The target is a cation transporter from Bacillota, possibly a single domain of it: MIKKFRLEGLDCANCASKIENAIRKVEIIDSVTVDFMAAKLVIEAEESEIEEAIEISKGIIKKLEPEIVVKKR

The starting binder is a 118-residue nanobody: EVQLQASGGGLVQPGGSLRLSCAASGITSGIKHMSWYRQAPGKQREVVATILTEDFLYYQDSVEGRFTISRDMAKNTVYLQMNSLKPEDTAVYFCNAARRRGGIERYWGQGTQVTVSS

Here is the predicted structure of the unmutated complex.
């Protein structure tokens, strides 16, 4: 299952890479992409795992870049 | 198979502390993702804290700054140190482990009751 979000306040490519690399370490996430130019987060996980994967990913973003707001597209 | 044993619950006064333990046994190789969940009466089970590595921790907002998740890799044991406990923390606490083996495998421990009451 794939879920897509907008990252409001994402303002540097290095920040996007840092977020992507941290989220990629989450065991229950099958794949992740943070696209700096589109300000987009794409998460793929099993249907049973996707809601927790989203919660953990939001927590990571809040810790690394607390000014970013995650919006469902 | 992986088996989890959670312990350390109890009755405490507001502002008190408890330390929960979750020991993993069986075939535990490859287990990195371990979490504490809680379920209060009439509410859905929710993730409280997750540890992936010593440098990669997740906390629910309501417990951040008060709870600390940690791990003893040699003992395959995860701990939840709960400080500054509030009545709102009253719940059954469950530990969980996740492992990727083709798909995601999840293992649940028995619950341990935490009651915070004056």
């Amino acid at each position: 299952m794939i879920k897509k979000f907008r990252l409001e306040g994402l303002d540097c490519a290095n920040c996007a890479s840092k977020i992507e690399n941290a989220i990629r370490k989450v065991e229950i996430i099958d794949s992740v992409t943070v696209d700096f130019m589109a300000a987009k987060l794409v998460i793929e996980a099993e249907e049973s795992e996707i809601e927790e994967a989203i919660e953990i990913s939001k927590g990571i973003i809040k810790k690394l870049e607390p000014e970013i707001v995650v919006k469902k597209r | 198979e992986v088996q989890l044993q959670a312990s350390g619950g109890g009755l405490v006064q507001p502002g008190g502390s408890l330390r929960l333990s979750c020991a993993a046994s069986g075939i535990t190789s490859g287990i990195k993702h371990m979490s504490w969940y809680r379920q209060a009466p009439g509410k859905q089970r929710e993730v409280v804290a997750t540890i992936l590595t010593e440098d990669f921790l997740y906390y629910q907002d309501s417990v951040e700054g008060r709870f600390t998740i940690s791990r003893d890799m040699a003992k395959n044991t995860v701990y939840l140190q709960m400080n500054s406990l509030k009545p709102e923390d009253t719940a059954v606490y469950f530990c969980n482990a996740a492992r990727r083996r083709g798909g995601i495998e999840r293992y649940w421990g028995q619950g341990t009751q935490v009651t915070v009451s004056s």

The site combines a target loop, V26 to I29, with neighbouring helices. It offers hydrophobic side chains (V26, I28, I56, I60), acidic ones (E27, D30, E49, E52, E55) and lysines (K25, K62, K63). The nanobody meets it with all three CDRs and with framework residues Y37 and D61. Numbering runs sequentially along each chain and follows no antibody scheme.

All structures and binding outcomes here come from computation, and none has been measured. Each mutant is made from and compared with the template, the best design up to that point.

## Mutant 1

With S35->F, L52->F and R99->S, predicted binding is weaker. In the template, CDR2 residue L52 packs against target V26, while binder S35 and R99 only graze target E52 and E27, respectively. The mutant has no reliable pose, so the loss cannot be traced to one mutation. The template stays.

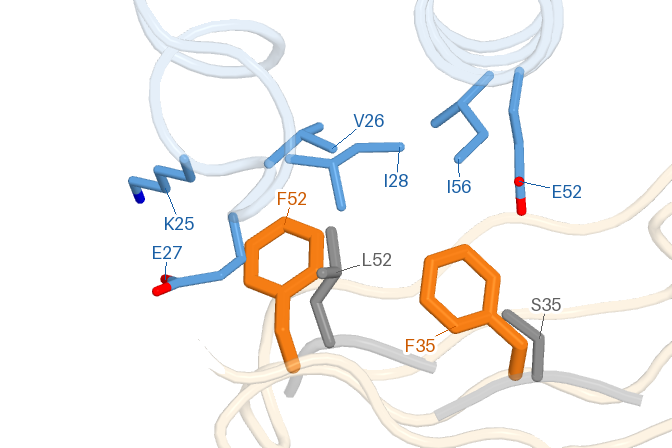
L52->F and S35->F near target V26, E27 and E52, with old side chains in gray, new ones in orange and target residues in blue. Here and below, any dashes link polar atoms that lie close in one sampled model; the description keeps to bonds found in a majority of the models.

## Mutant 2

T50->S and Y58->W, both in CDR2, leave predicted binding about the same. Binder Y58 lies on target I56 and G59; the larger tryptophan covers E55 and I56 and hydrogen-bonds to the E55 backbone. Serine gives up T50's faint touch on target E52 and I56. Binder L52 gains target I56 and I60, binder T53 reaches K25, and binder F56 leaves V26. The rearrangement brings no net benefit and is not kept.

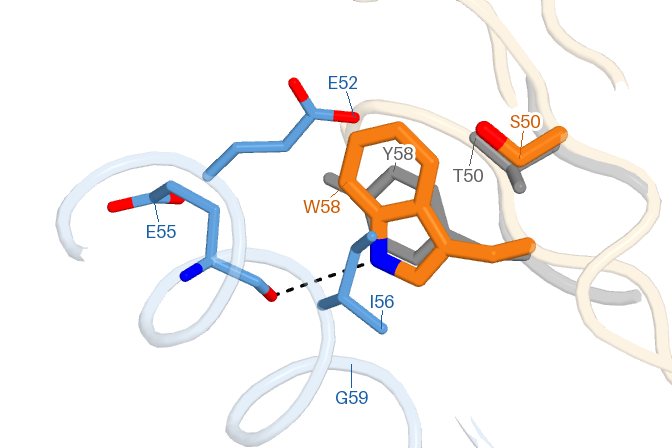
Y58->W and T50->S beside target E52, E55, I56 and G59.

## Mutant 3

Predicted binding is much weaker for S35->P, Y58->K and I104->M, and no dependable pose emerges. In the template, CDR3 residue I104 packs on target I28, E46 and E49. Methionine is a mild substitute there, whereas proline may distort the binder strand at 35 and lysine replaces the ring lying on the target helix. The three effects cannot be separated, and the template is unchanged.

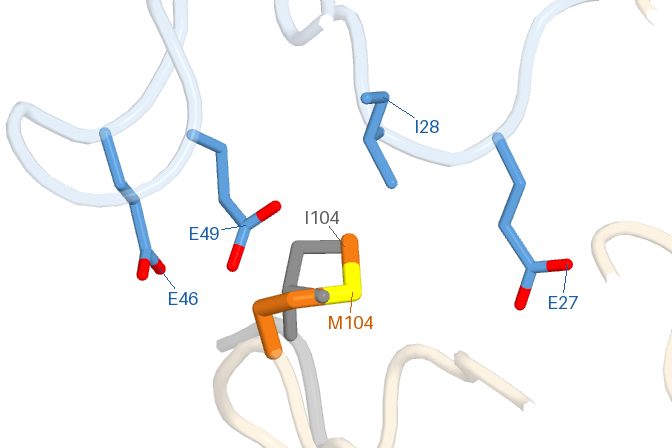
I104->M with target E27, I28, E46 and E49.

## Mutant 4

H33->F with Y58->R makes predicted binding far weaker, and the pair is dropped. CDR1 residue H33 rests on target E27 and I28 in the template, but the mutant cannot be placed with confidence. Binder position 58 again trades a ring for a flexible, charged chain, which plausibly suits target I56 and G59 poorly. The phenylalanine may also contribute.

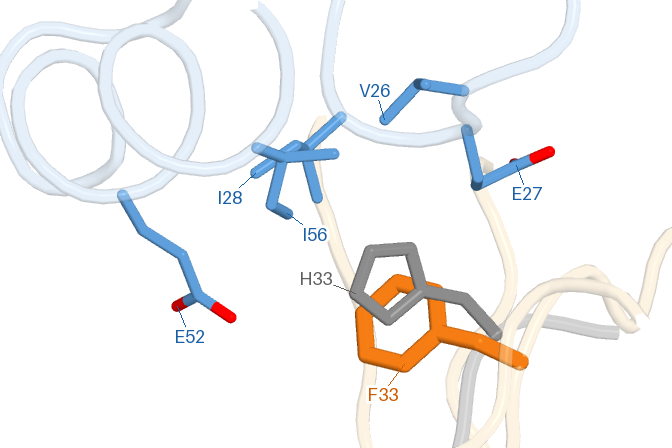
H33->F among target V26, E27, I28, E52 and I56.

## Mutant 5

The combination S35->V, L57->A and G103->Y gives weaker predicted binding. Binder positions 35 and 103 still only brush target E52 and E46. Binder A57 makes a backbone hydrogen bond to target K63, which L57 hardly reaches, and binder F56 loses target V26. These small shifts do not clearly explain the decline. The template stands.

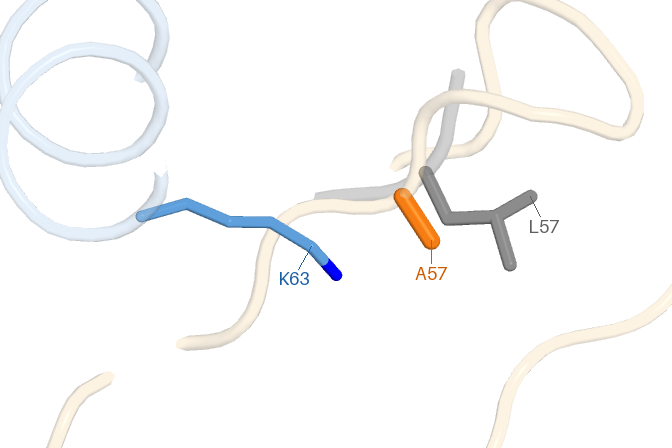
L57->A next to target K63.

## Mutant 6

S35->K, Y58->H and G103->K weaken predicted binding greatly, leaving no credible pose. The lysines replace binder residues that skim target E52 and E46, so nearby acids are evidently no guarantee that added positive charge helps. Histidine also offers target I56 and G59 a smaller, more polar ring than tyrosine. None of the three is kept.

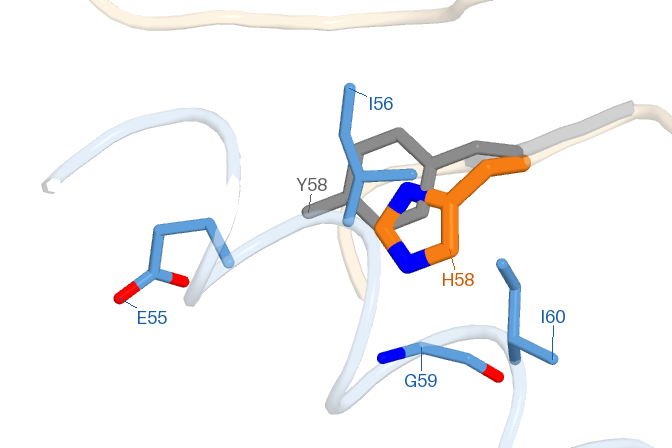
Y58->H, laid onto the earlier design's pose, with target E55, I56, G59 and I60.

## Mutant 7

With T50->S and G103->P, predicted binding is stronger. Binder S50 has no steady contact, and P103, like the glycine, only grazes target E46. Binder L52 adds target I56 and I60, binder T53 meets K25, and binder F56 leaves V26. The same shifts appear in mutant 2, so they probably follow from T50->S. Proline may add to this by stiffening CDR3, though it is not tested alone. This mutant becomes the template.

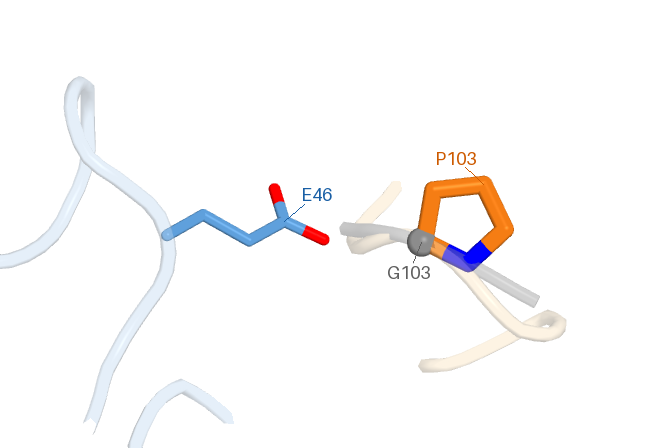
G103->P near target E46.

## Mutant 8

Predicted binding is stronger with H33->Q and F56->L, and both are carried forward. Binder F56, which in this template lies on target K63 and L64, gives way to a leucine that packs on I60. Binder Q33 sits lightly among target V26, E27, I28, E52 and I56, where histidine packs on E27 and I28. The smaller leucine may fit the hydrophobic patch better, but either mutation could supply the gain.

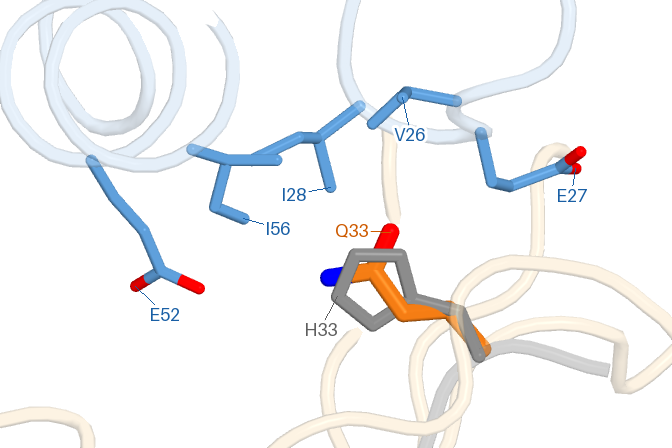
H33->Q among target V26, E27, I28, E52 and I56.

## Mutant 9

L56->V and R106->V yield far weaker predicted binding and an uncertain pose. In the template, CDR3 residue R106 forms salt bridges with target E49 and E52, which valine cannot do. At binder position 56, valine may also be too short to reach target I60. The template is retained.

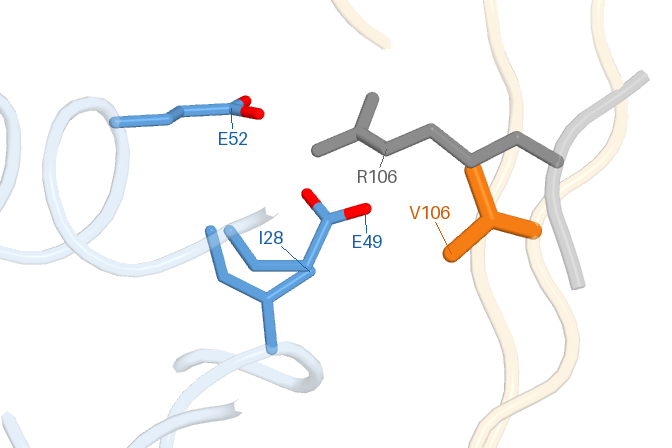
R106->V facing target I28, E49 and E52.

## Mutant 10

For L52->I with R106->Y, predicted binding is much weaker, so the template holds. No reliable pose is found. Tyrosine has the bulk of binder R106 but lacks the charge to pair with target E49 and E52. Isoleucine branches closer to the backbone than binder L52, which could upset the fit against target V26, I56 and I60.

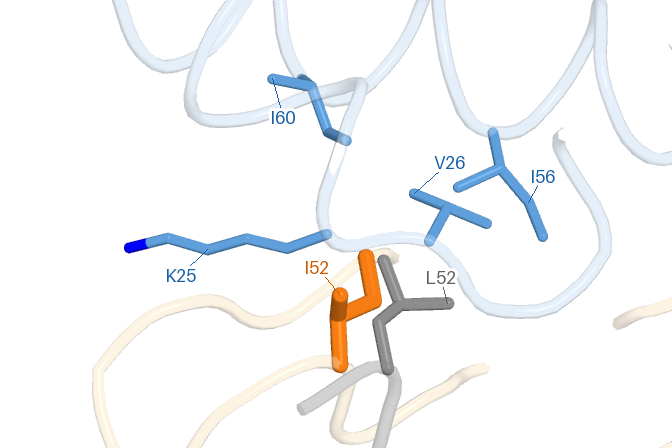
L52->I against target K25, V26, I56 and I60.

## Mutant 11

Predicted binding becomes far weaker with L52->V and R100->L, and the mutant is set aside without a trustworthy pose. CDR3 residue R100 grips the target loop, packing on E27, hydrogen-bonding with it through backbone atoms and forming a salt bridge with D30. Leucine cannot supply that salt bridge, and valine shortens the binder's reach toward target V26, I56 and I60. Either loss could matter.

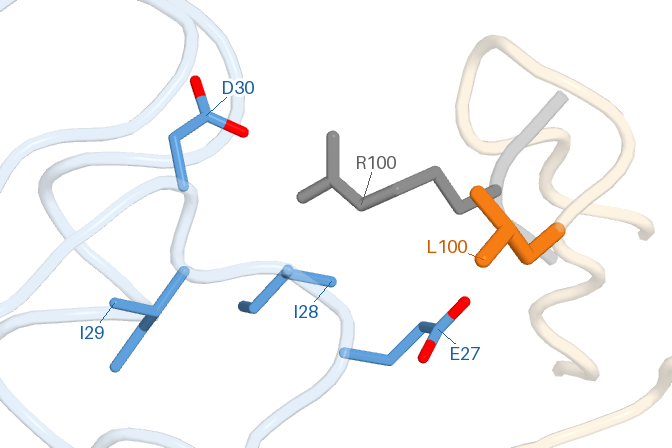
R100->L, laid onto the earlier design's pose, with target E27, I28, I29 and D30.

## Mutant 12

T53->A and Y58->P lead to much weaker predicted binding. Alanine loses binder T53's packing on target K25. Proline sits on target G59 and I60, giving up the tyrosine's hydrogen bond to E55 and its packing on E55 and I56. Binder L52 also leaves I56, and binder R100 stops packing on E27. Binder K32 and Q33 gain contact with target E27, apparently too little to compensate. The template stays.

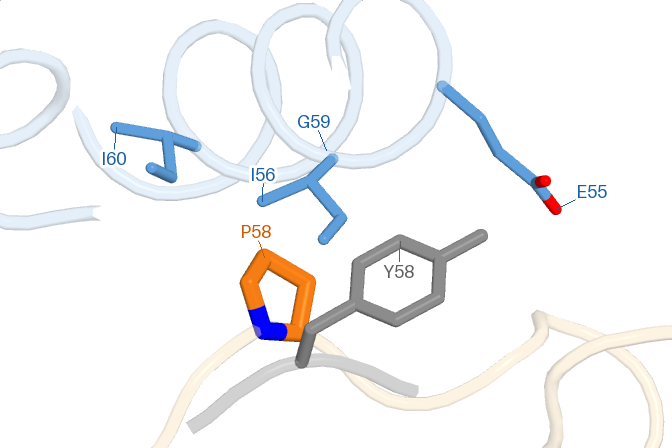
Y58->P over target E55, I56, G59 and I60.

## Mutant 13

L52->F, L57->T and I104->L together make predicted binding stronger, giving a new template. Binder F52 keeps target V26 and I56 and trades I60 for K25. Binder T57 hydrogen-bonds to target K63, where leucine has no lasting contact. Binder L104 retains target E27, I28 and E49 but releases E46. Binder K32 and Q33 now pack on target E27, with Q33 also bonding to its backbone.

No single mutation can take the credit. L52->F also appears in mutant 1, so that loss probably reflects its companions or the different template.

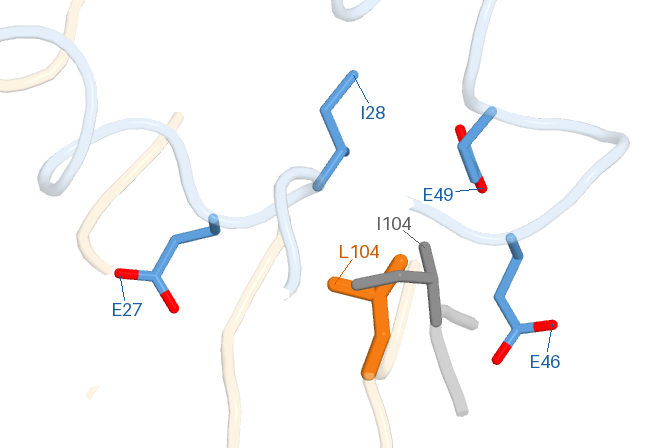
I104->L with target E27, I28, E46 and E49.

## Mutant 14

With S29->F and R106->E, predicted binding is far weaker and the pose is unresolved. CDR1 residue S29 has no steady target contact to lose. The likelier cause is binder position 106, where glutamate would replace the salt bridges to target E49 and E52 with repulsion. Neither mutation is kept.

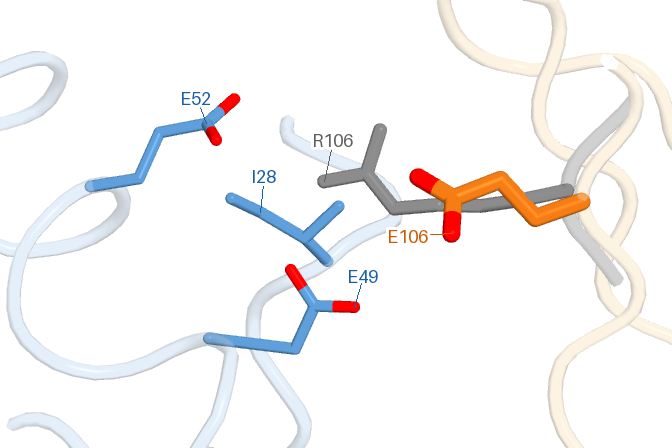
R106->E, laid onto the earlier design's pose, facing target I28, E49 and E52.

## Mutant 15

Predicted binding is essentially unchanged by Y58->F and R99->Y. Binder F58 covers target E55, I56 and G59 just as tyrosine does, suggesting that the ring matters more than the hydroxyl. Binder position 99 still only skims target E27, and binder Q33 adds a hydrogen bond to the backbone of target I28. The template remains.

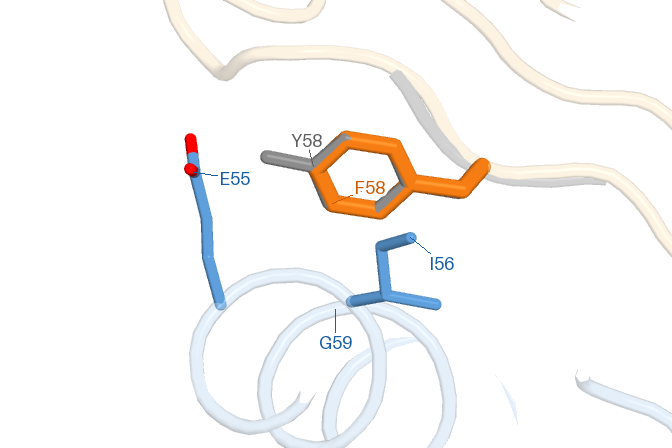
Y58->F on target E55, I56 and G59.

## Mutant 16

S50->R with Y58->R results in much weaker predicted binding and no convincing pose. Binder S50 just reaches target I56, so arginine probably crowds a charge against that hydrophobic residue. Binder position 58 also loses the ring that covers target E55, I56 and G59. The mutant is discarded.

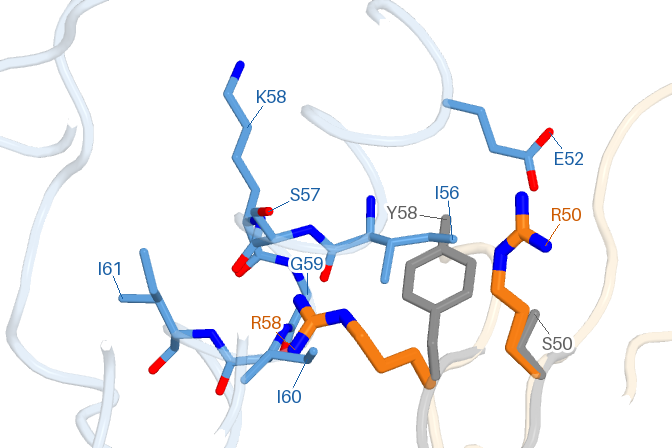
Y58->R and S50->R, laid onto the earlier design's pose, near target E52, I56, G59 and I60.

## What the target favors

The best design is mutant 13: EVQLQASGGGLVQPGGSLRLSCAASGITSGIKQMSWYRQAPGKQREVVASIFTEDLTYYQDSVEGRFTISRDMAKNTVYLQMNSLKPEDTAVYFCNAARRRGPLERYWGQGTQVTVSS

It carries H33->Q, T50->S, L52->F, F56->L, L57->T, G103->P and I104->L. Its predicted binding is far stronger than the starting nanobody's, and its interface is modelled with confidence.

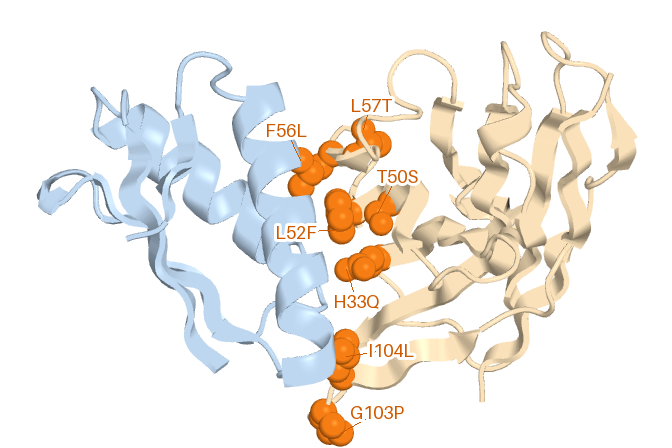
The whole final complex, with the target in pale blue, the binder in pale orange and side chains that differ from the start as orange spheres.

The predictions favor a hydrophobic CDR2 face. Binder F52 and L56 together cover target A22, K25, V26, I56 and I60, while position 58 needs a large aromatic ring over target E55, I56 and G59. Tyrosine, phenylalanine and tryptophan all appear to serve there. A small residue at binder position 50 seems to let this face settle.

Around it, the predictions favor matched polar partners: binder R100 for target E27 and D30, and binder R106 for target E49 and E52. Binder Q33 bonds to the target E27 backbone, Y37 to target E52 and T57 to target K63, while binder D61 pairs with target K62. In CDR3, the best design also has P103 and a leucine at 104 against target I28.

Every mutation is tested in company, so the warnings are inferences. The predictions disfavor replacing binder R100, R106 or S35, and putting lysine, arginine, histidine or proline at 58. They also count against valine or isoleucine at 52, valine at 56 and arginine at 50.